The surface that the binder covered was mostly helical, with a hydrophobic patch of leucine and phenylalanine side chains beside a band of charged and polar ones. It belonged to a VWA domain-containing protein from Gammaproteobacteria, and the 92-residue minibinder met it with its first and third helices.

Target sequence: MKDIKKLFRTGHKSDEKPDSDARAVSARPEIDAFLQKVAAMPPVQPGNAAGRLVFALDATGSREATWDQAMQLQADMFNSAQALGGLQVQLCYFRGVADFYASEWYLESTPLLNTMTGIRCHAGMTKIEQLLDHVKAETRQSRVHAVVYIGDCMEESLDLLCQRAGELGLLNVPLFMFQEGTDPTARRCFVEMARLSGGAYSPFDNSSAGQLRDLLKAVAVYASGGLKALQDFSKKAHPAVKLLGHQLSR

Starting binder, the first lead: MREIIKIMKRLLAALREAPGRHSAEARRNMRMLRKYIAIGESYLRNGATPQQVENWTFDAIDVISDAGKFLRRDAEEDEAWVRRGGKPRSRR

Predicted starting complex, target first:
Amino acid sequence: MKDIKKLFRTGHKSDEKPDSDARAVSARPEIDAFLQKVAAMPPVQPGNAAGRLVFALDATGSREATWDQAMQLQADMFNSAQALGGLQVQLCYFRGVADFYASEWYLESTPLLNTMTGIRCHAGMTKIEQLLDHVKAETRQSRVHAVVYIGDCMEESLDLLCQRAGELGLLNVPLFMFQEGTDPTARRCFVEMARLSGGAYSPFDNSSAGQLRDLLKAVAVYASGGLKALQDFSKKAHPAVKLLGHQLSR
Amino acid sequence: MREIIKIMKRLLAALREAPGRHSAEARRNMRMLRKYIAIGESYLRNGATPQQVENWTFDAIDVISDAGKFLRRDAEEDEAWVRRGGKPRSRR
Repeated sequence: MKDIKKLFRTGHKSDEKPDSDARAVSARPEIDAFLQKVAAMPPVQPGNAAGRLVFALDATGSREATWDQAMQLQADMFNSAQALGGLQVQLCYFRGVADFYASEWYLESTPLLNTMTGIRCHAGMTKIEQLLDHVKAETRQSRVHAVVYIGDCMEESLDLLCQRAGELGLLNVPLFMFQEGTDPTARRCFVEMARLSGGAYSPFDNSSAGQLRDLLKAVAVYASGGLKALQDFSKKAHPAVKLLGHQLSR
Repeated sequence: MREIIKIMKRLLAALREAPGRHSAEARRNMRMLRKYIAIGESYLRNGATPQQVENWTFDAIDVISDAGKFLRRDAEEDEAWVRRGGKPRSRR
């Protein structure tokens, strides 16, 4: 029983065809018209606490440039969510051999930036399993609406990480996995974690500085207003954001 | 609820075929799976409050996590044993 991730497979999505879905999303004006009508209605009043997003980074090795990008971009997440009831963000990171850290929940960018400014990357091993266990504990206390993870590899077993991602999916906590670099083992793992949790996967590179910004804005919009808010946001946004919305609607 | 129950039933079936199925830990995991399957099926038949469903959901997912952890470790131990020339522990 080494392939635990098969336990989370259901028959509901058995007819999924990855290649055709992206083209279908962009070519379906009837769906866009329906979503536009729904978006024009007043939202159902759900007792509106701000969306809760875990912002998690791999702070191991030579990842200072990615960390610096995250510091510059986190304000955009708060700003994008402002009209949707706001956003709470918890920073999580790991570095070195044993360090895993989870911050308080921040309601605005400045205190989060101050915390991030004092952090330095250290060589070590990934602690993605510990992050996922932490998120499960957090959402038990108060719902976590989304997790953003930014990293380049994983050292834990694929089956273990996929099991944890599947558990979060059963709790309706989607993982948004952003991969820097091209490690094919990590790509397979991160794609599957995103699928099992009901989230999405995107690669990125530092030569496209705006891509990460647009994707983080989209996730912040999703965390604050759900799928409908993201679909409305994506009508005027970069094609990568539209693809992200398509992954989430599946 | 139905998806979680299906997962627990798959885990229970896997535990019944595991190399270490007779261990105390395997039997504890099977007992916990059977317990939460039964509670979940009763909730589906008889109804449950939102709080009951939420509490059950978190507890069931913890049971799933523990059973999966056992199964992964048990398979790794059996493979290591076989590599050293041992007979598979699940052989009948």

All structures and binding effects described here were predicted, and none should be read as an experimental finding.

For the Ser65→Met mutant, the predicted strength of binding shrank sharply. The serine, on helix 3, had hydrogen-bonded to target Arg164 and Glu167 and, through its backbone, to Gln163. Methionine lacks the hydroxyl and may have suited this polar site poorly, but the mutant could not be placed reliably on the target.

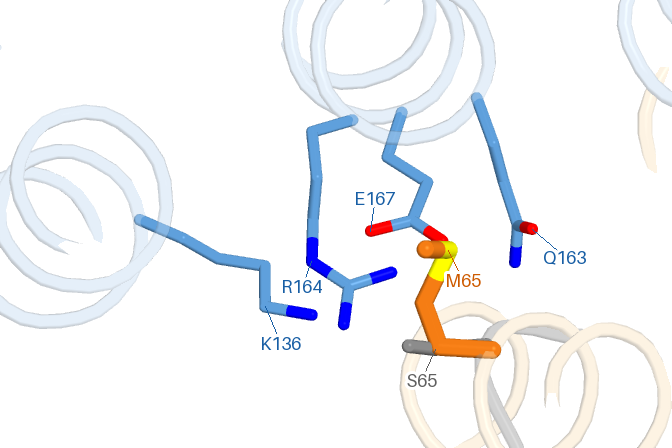
Ser65→Met overlaid on the lead's pose near target Gln163, Arg164 and Glu167, with the old side chain gray, the new one orange and target residues blue. The close-ups each come from a single predicted structure, whose polar contacts are dashed; a bond that most other predictions lack is treated as absent in the text.

For Glu3→Arg, on helix 1, the computed verdict was favorable. Glutamate had rested against target Thr10 and Leu170. Arginine kept the Leu170 contact and traded Thr10 for a hydrogen bond to the target's Phe8 backbone, plausibly because it can donate to a carbonyl where a carboxylate cannot. This mutant became the current lead.

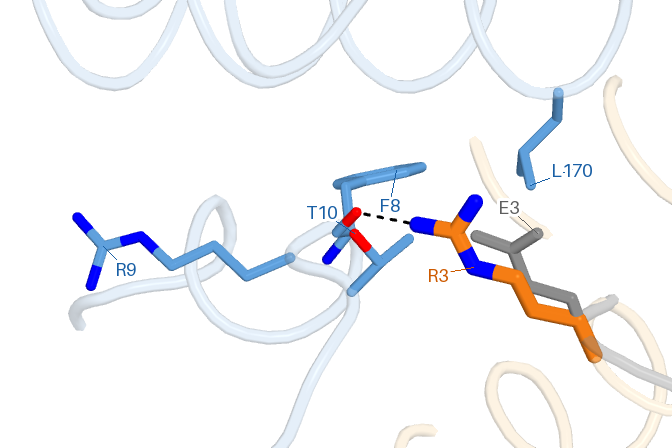
Glu3→Arg beside target Phe8, Arg9, Thr10 and Leu170.

Within helix 3, the Ile61→Gly mutation greatly decreased the predicted affinity. Isoleucine had nestled against target Glu167, Leu170 and Leu171, whereas the mutant had no well-defined binding mode. Glycine probably left the leucines uncovered and may also have loosened the helix.

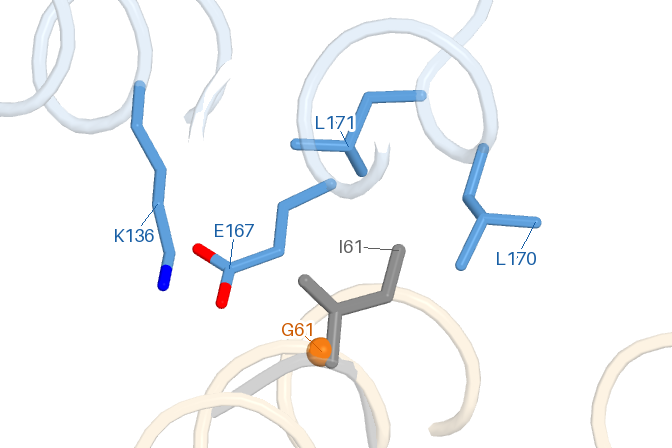
Ile61→Gly overlaid on the lead's pose near target Glu167, Leu170 and Leu171.

Ile61→Tyr was evaluated next, and the result was modelled as a far looser binder than the current lead. Again no dependable arrangement emerged. A large ring with a polar tip was probably too much for the space that isoleucine had occupied.

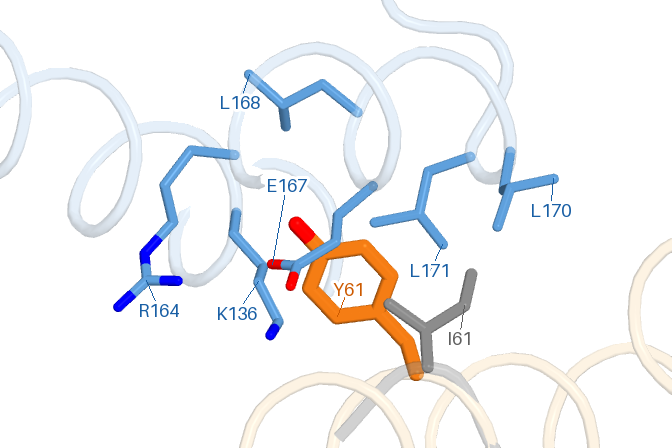
Ile61→Tyr overlaid on the lead's pose among target Lys136, Glu167, Leu170 and Leu171.

Following Ile61→Leu, the complex was predicted to be much less stable. Leucine still touched target Leu170 and Leu171 but lost Glu167, while binder Arg72 picked up target Ile4. These small shifts hardly explained so large a drop. As the two side chains are isomers, shape may have mattered, since isoleucine branches closer to the backbone.

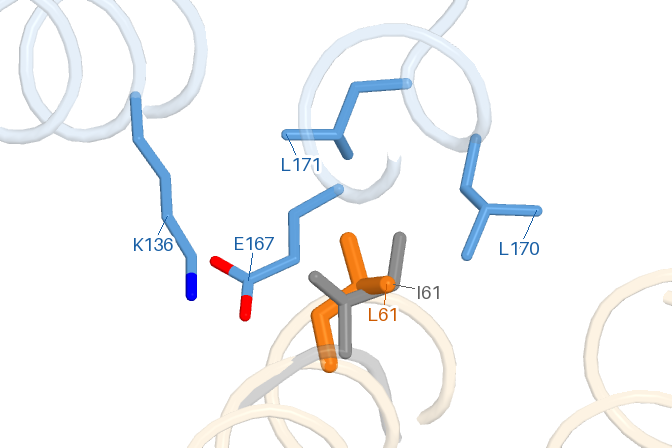
Ile61→Leu with target Lys136, Glu167, Leu170 and Leu171.

For the Ala14→Glu mutant, the computed strength of binding persisted about unchanged. Either side chain on helix 1 lay against target Met1, and the added charge found no partner. The current lead kept alanine.

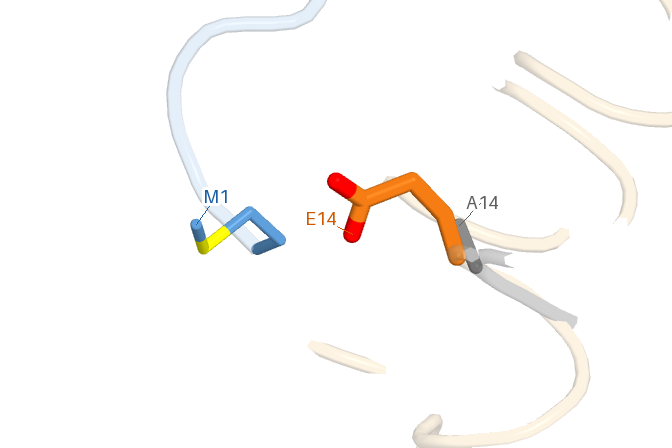
Ala14→Glu next to target Met1.

On Phe58→Met, the predicted verdict was strongly unfavorable. From helix 3, the ring had spanned target Thr139, Arg140 and Leu171. Methionine reached only Arg140, adding a backbone hydrogen bond to it, and binder Glu79 stopped packing against target Lys2. A slim, flexible chain apparently could not replace the broad aromatic face.

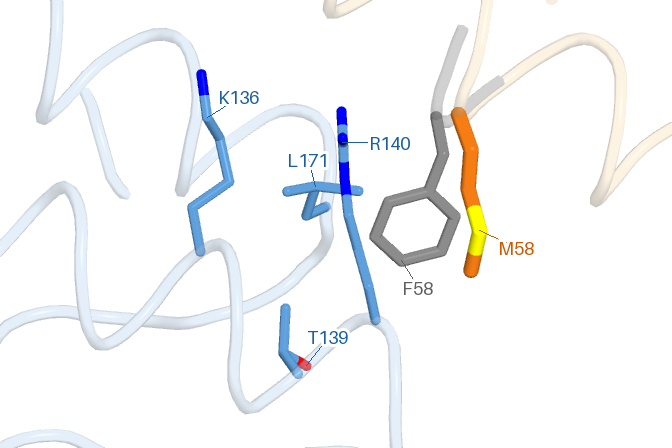
Phe58→Met facing target Thr139, Arg140 and Leu171.

Within helix 1, the Ile7→Val mutation greatly increased the modelled affinity. Valine, one carbon smaller, stayed on target Phe8 and Leu170 but let go of Leu7. New hydrogen bonds to the target backbone ran from binder Arg3 to Gly169 and from binder Arg10 to Leu7 and Arg9. Meanwhile, binder Asp62 lost its salt bridge to target Lys136, and binder Glu79 parted from target Lys2. The smaller residue may have let the helix settle into a position worth those losses. This mutant, carrying Arg3 and Val7, became the current lead.

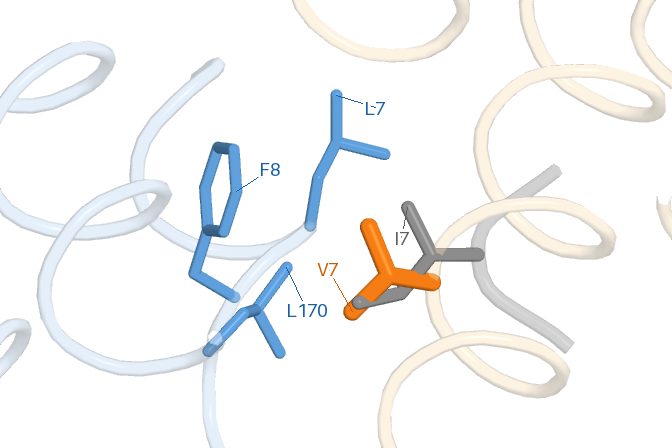
Ile7→Val with target Leu7, Phe8 and Leu170.

When Lys69→Asp was evaluated, it gave a binder predicted to be tighter than the current lead. Lysine, on helix 3, had only grazed target Gln163. Aspartate hydrogen-bonded to that residue and formed a salt bridge with target Arg164, so charge complementarity was the likely benefit. Elsewhere, binder Leu71 reached target Ile4, and binder Ile61 drew away from target Glu167. Asp69 joined Arg3 and Val7 in the current lead.

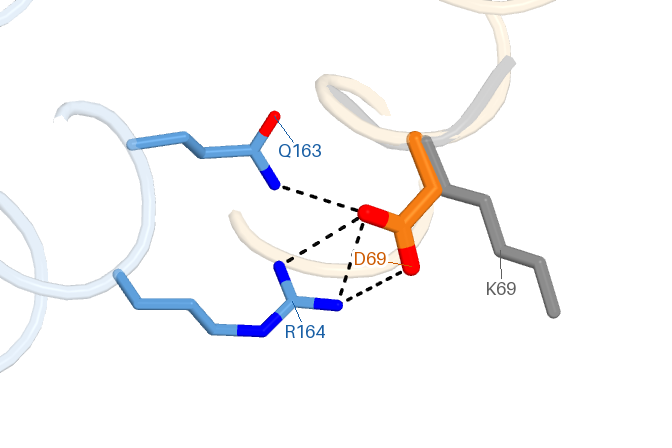
Lys69→Asp beside target Gln163 and Arg164.

Following Ile61→Val, the modelled complex was about equally stable. Valine covered target Leu170 and Leu171 and also touched Glu167. Unlike glycine, tyrosine and leucine, it shares isoleucine's branch at the beta carbon, suggesting a preference for that shape, although those three had been tried in an earlier lead. Isoleucine stayed.

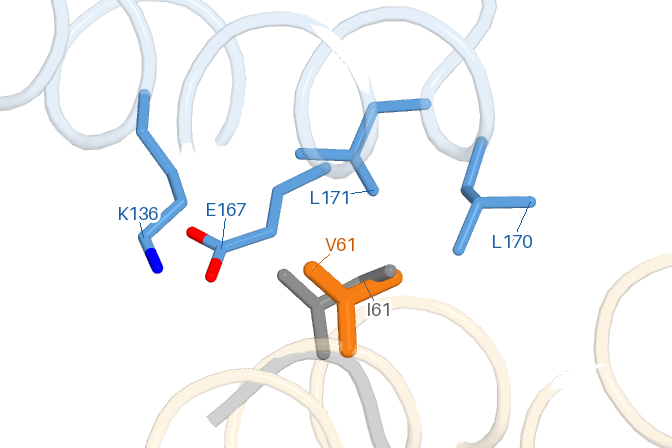
Ile61→Val near target Glu167, Leu170 and Leu171.

For the Ser65→Tyr mutant, the expected strength of binding fell. Tyrosine kept the backbone bond to target Gln163 and leaned on Arg164 and Glu167, but hydrogen-bonded to Arg164 instead of Glu167. Binder Asp62 regained target Lys136, while binder Asp69 lost its bond to target Gln163. The bulky ring may have disturbed this polar network.

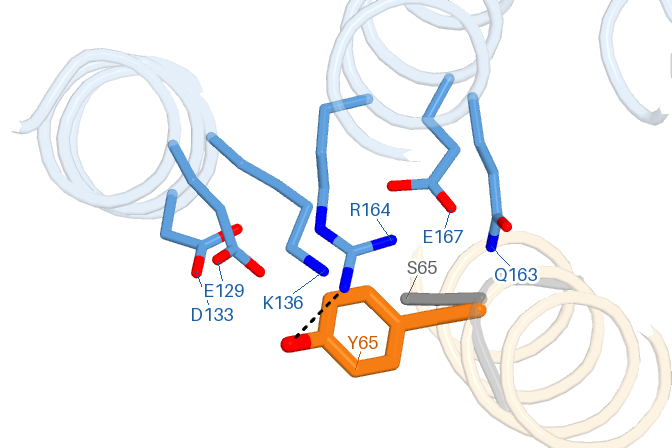
Ser65→Tyr among target Lys136, Gln163, Arg164 and Glu167.

For Ser65→Gln, the computed verdict was neutral, and serine was retained. Glutamine preserved the hydrogen bonds to target Gln163 and Glu167 while lying along Arg164 and Glu167, and binder Asp62 again paired with target Lys136. Length alone therefore seemed unlikely to explain the methionine and tyrosine results, and bonding to Glu167 may have mattered more.

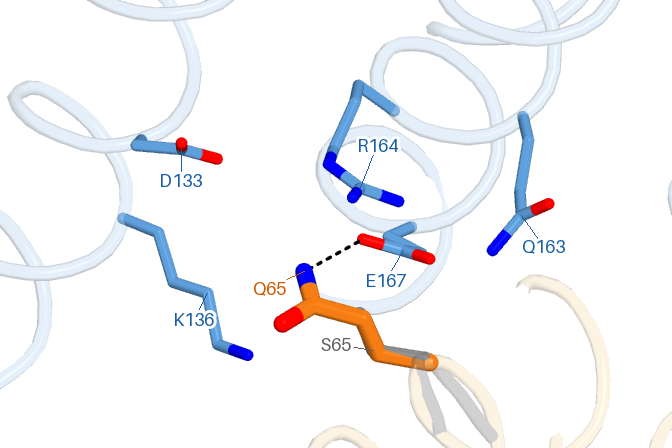
Ser65→Gln among target Lys136, Gln163, Arg164 and Glu167.

Farther along helix 3, the Glu79→Ala mutation did not appreciably alter the predicted affinity. Glutamate had already lost its hold on target Lys2, and alanine made no lasting contact either, so there was apparently little at stake. The mutation was not carried forward.

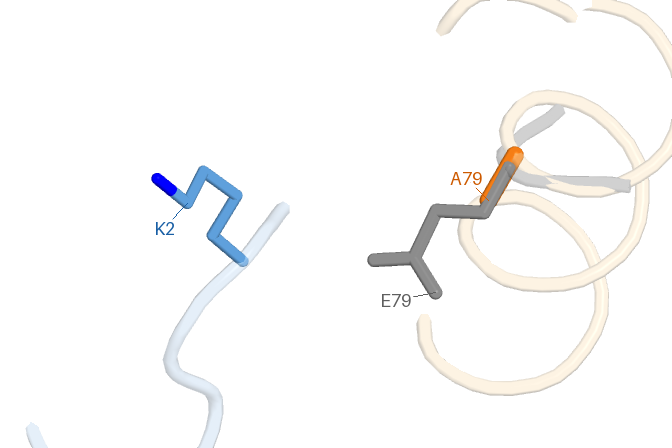
Glu79→Ala shown with target Lys2.

Evaluating Arg72→Ile gave a binder modelled as about as tight as the current lead, which stayed in place. Arginine, on helix 3, had touched target Asp159 and Leu160 while sitting near the like charge of Arg164. Isoleucine removed that charge and contacted target Ile4 and Asp159. The backbone bond to target Gln163 passed from binder Ser65 to Ile64, and binder Ile61 regained target Glu167, but binder Asp69 and Leu71 lost their links to target Gln163 and Ile4, respectively. Gains and losses seemed to cancel.

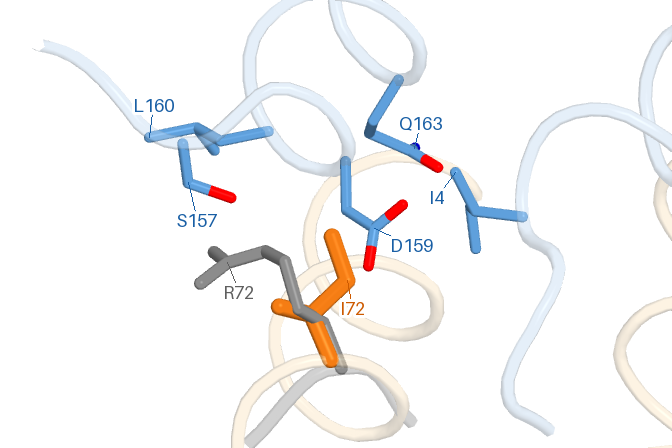
Arg72→Ile near target Ile4, Asp159, Leu160 and Gln163.

Following Arg72→Lys, the complex was predicted to be less stable. Lysine kept target Leu160 but lost Asp159, although binder Ile61 recovered target Glu167. It may have paid for retaining a positive charge while covering less surface, whereas isoleucine had shed the charge and found another contact.

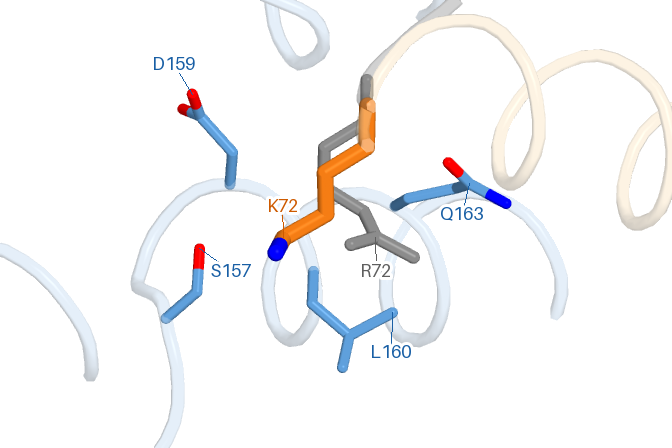
Arg72→Lys near target Asp159, Leu160 and Gln163.

The best design overall combined Glu3→Arg, Ile7→Val and Lys69→Asp, and it was predicted to bind far better than the start.

Final sequence: MRRIIKVMKRLLAALREAPGRHSAEARRNMRMLRKYIAIGESYLRNGATPQQVENWTFDAIDVISDAGDFLRRDAEEDEAWVRRGGKPRSRR

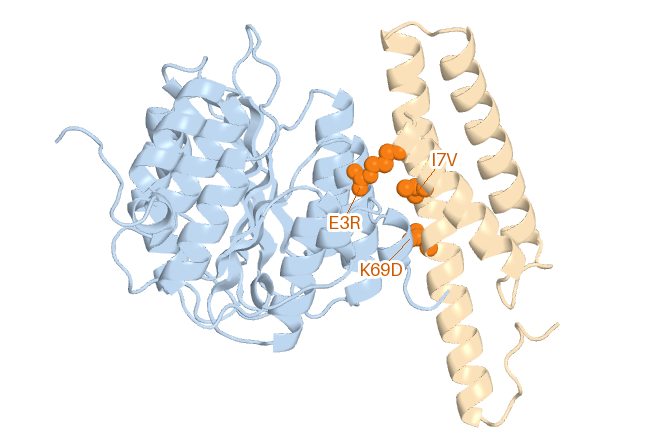
The whole final complex, with the target pale blue, the binder pale orange and the side chains of Arg3, Val7 and Asp69 as orange spheres.

Against this target, the predictions favored closely fitted hydrophobic side chains: valine at binder position 7 against target Phe8 and Leu170, an aromatic ring at 58, and isoleucine or valine at 61 over target Leu170 and Leu171. Around these, they favored arginine at 3 to reach the target backbone, serine or glutamine at 65 to bond with target Glu167, and aspartate at 69 opposite target Arg164. Binder Arg10 also bonded to the target backbone, and binder Asp59 and Asp62 paired with target Arg140, though none of these was varied. Positions 14 and 79 tolerated the mutations tried, and 72 accepted isoleucine. The predictions argued against methionine at 58, glycine, leucine or tyrosine at 61, methionine or tyrosine at 65, and lysine at 72.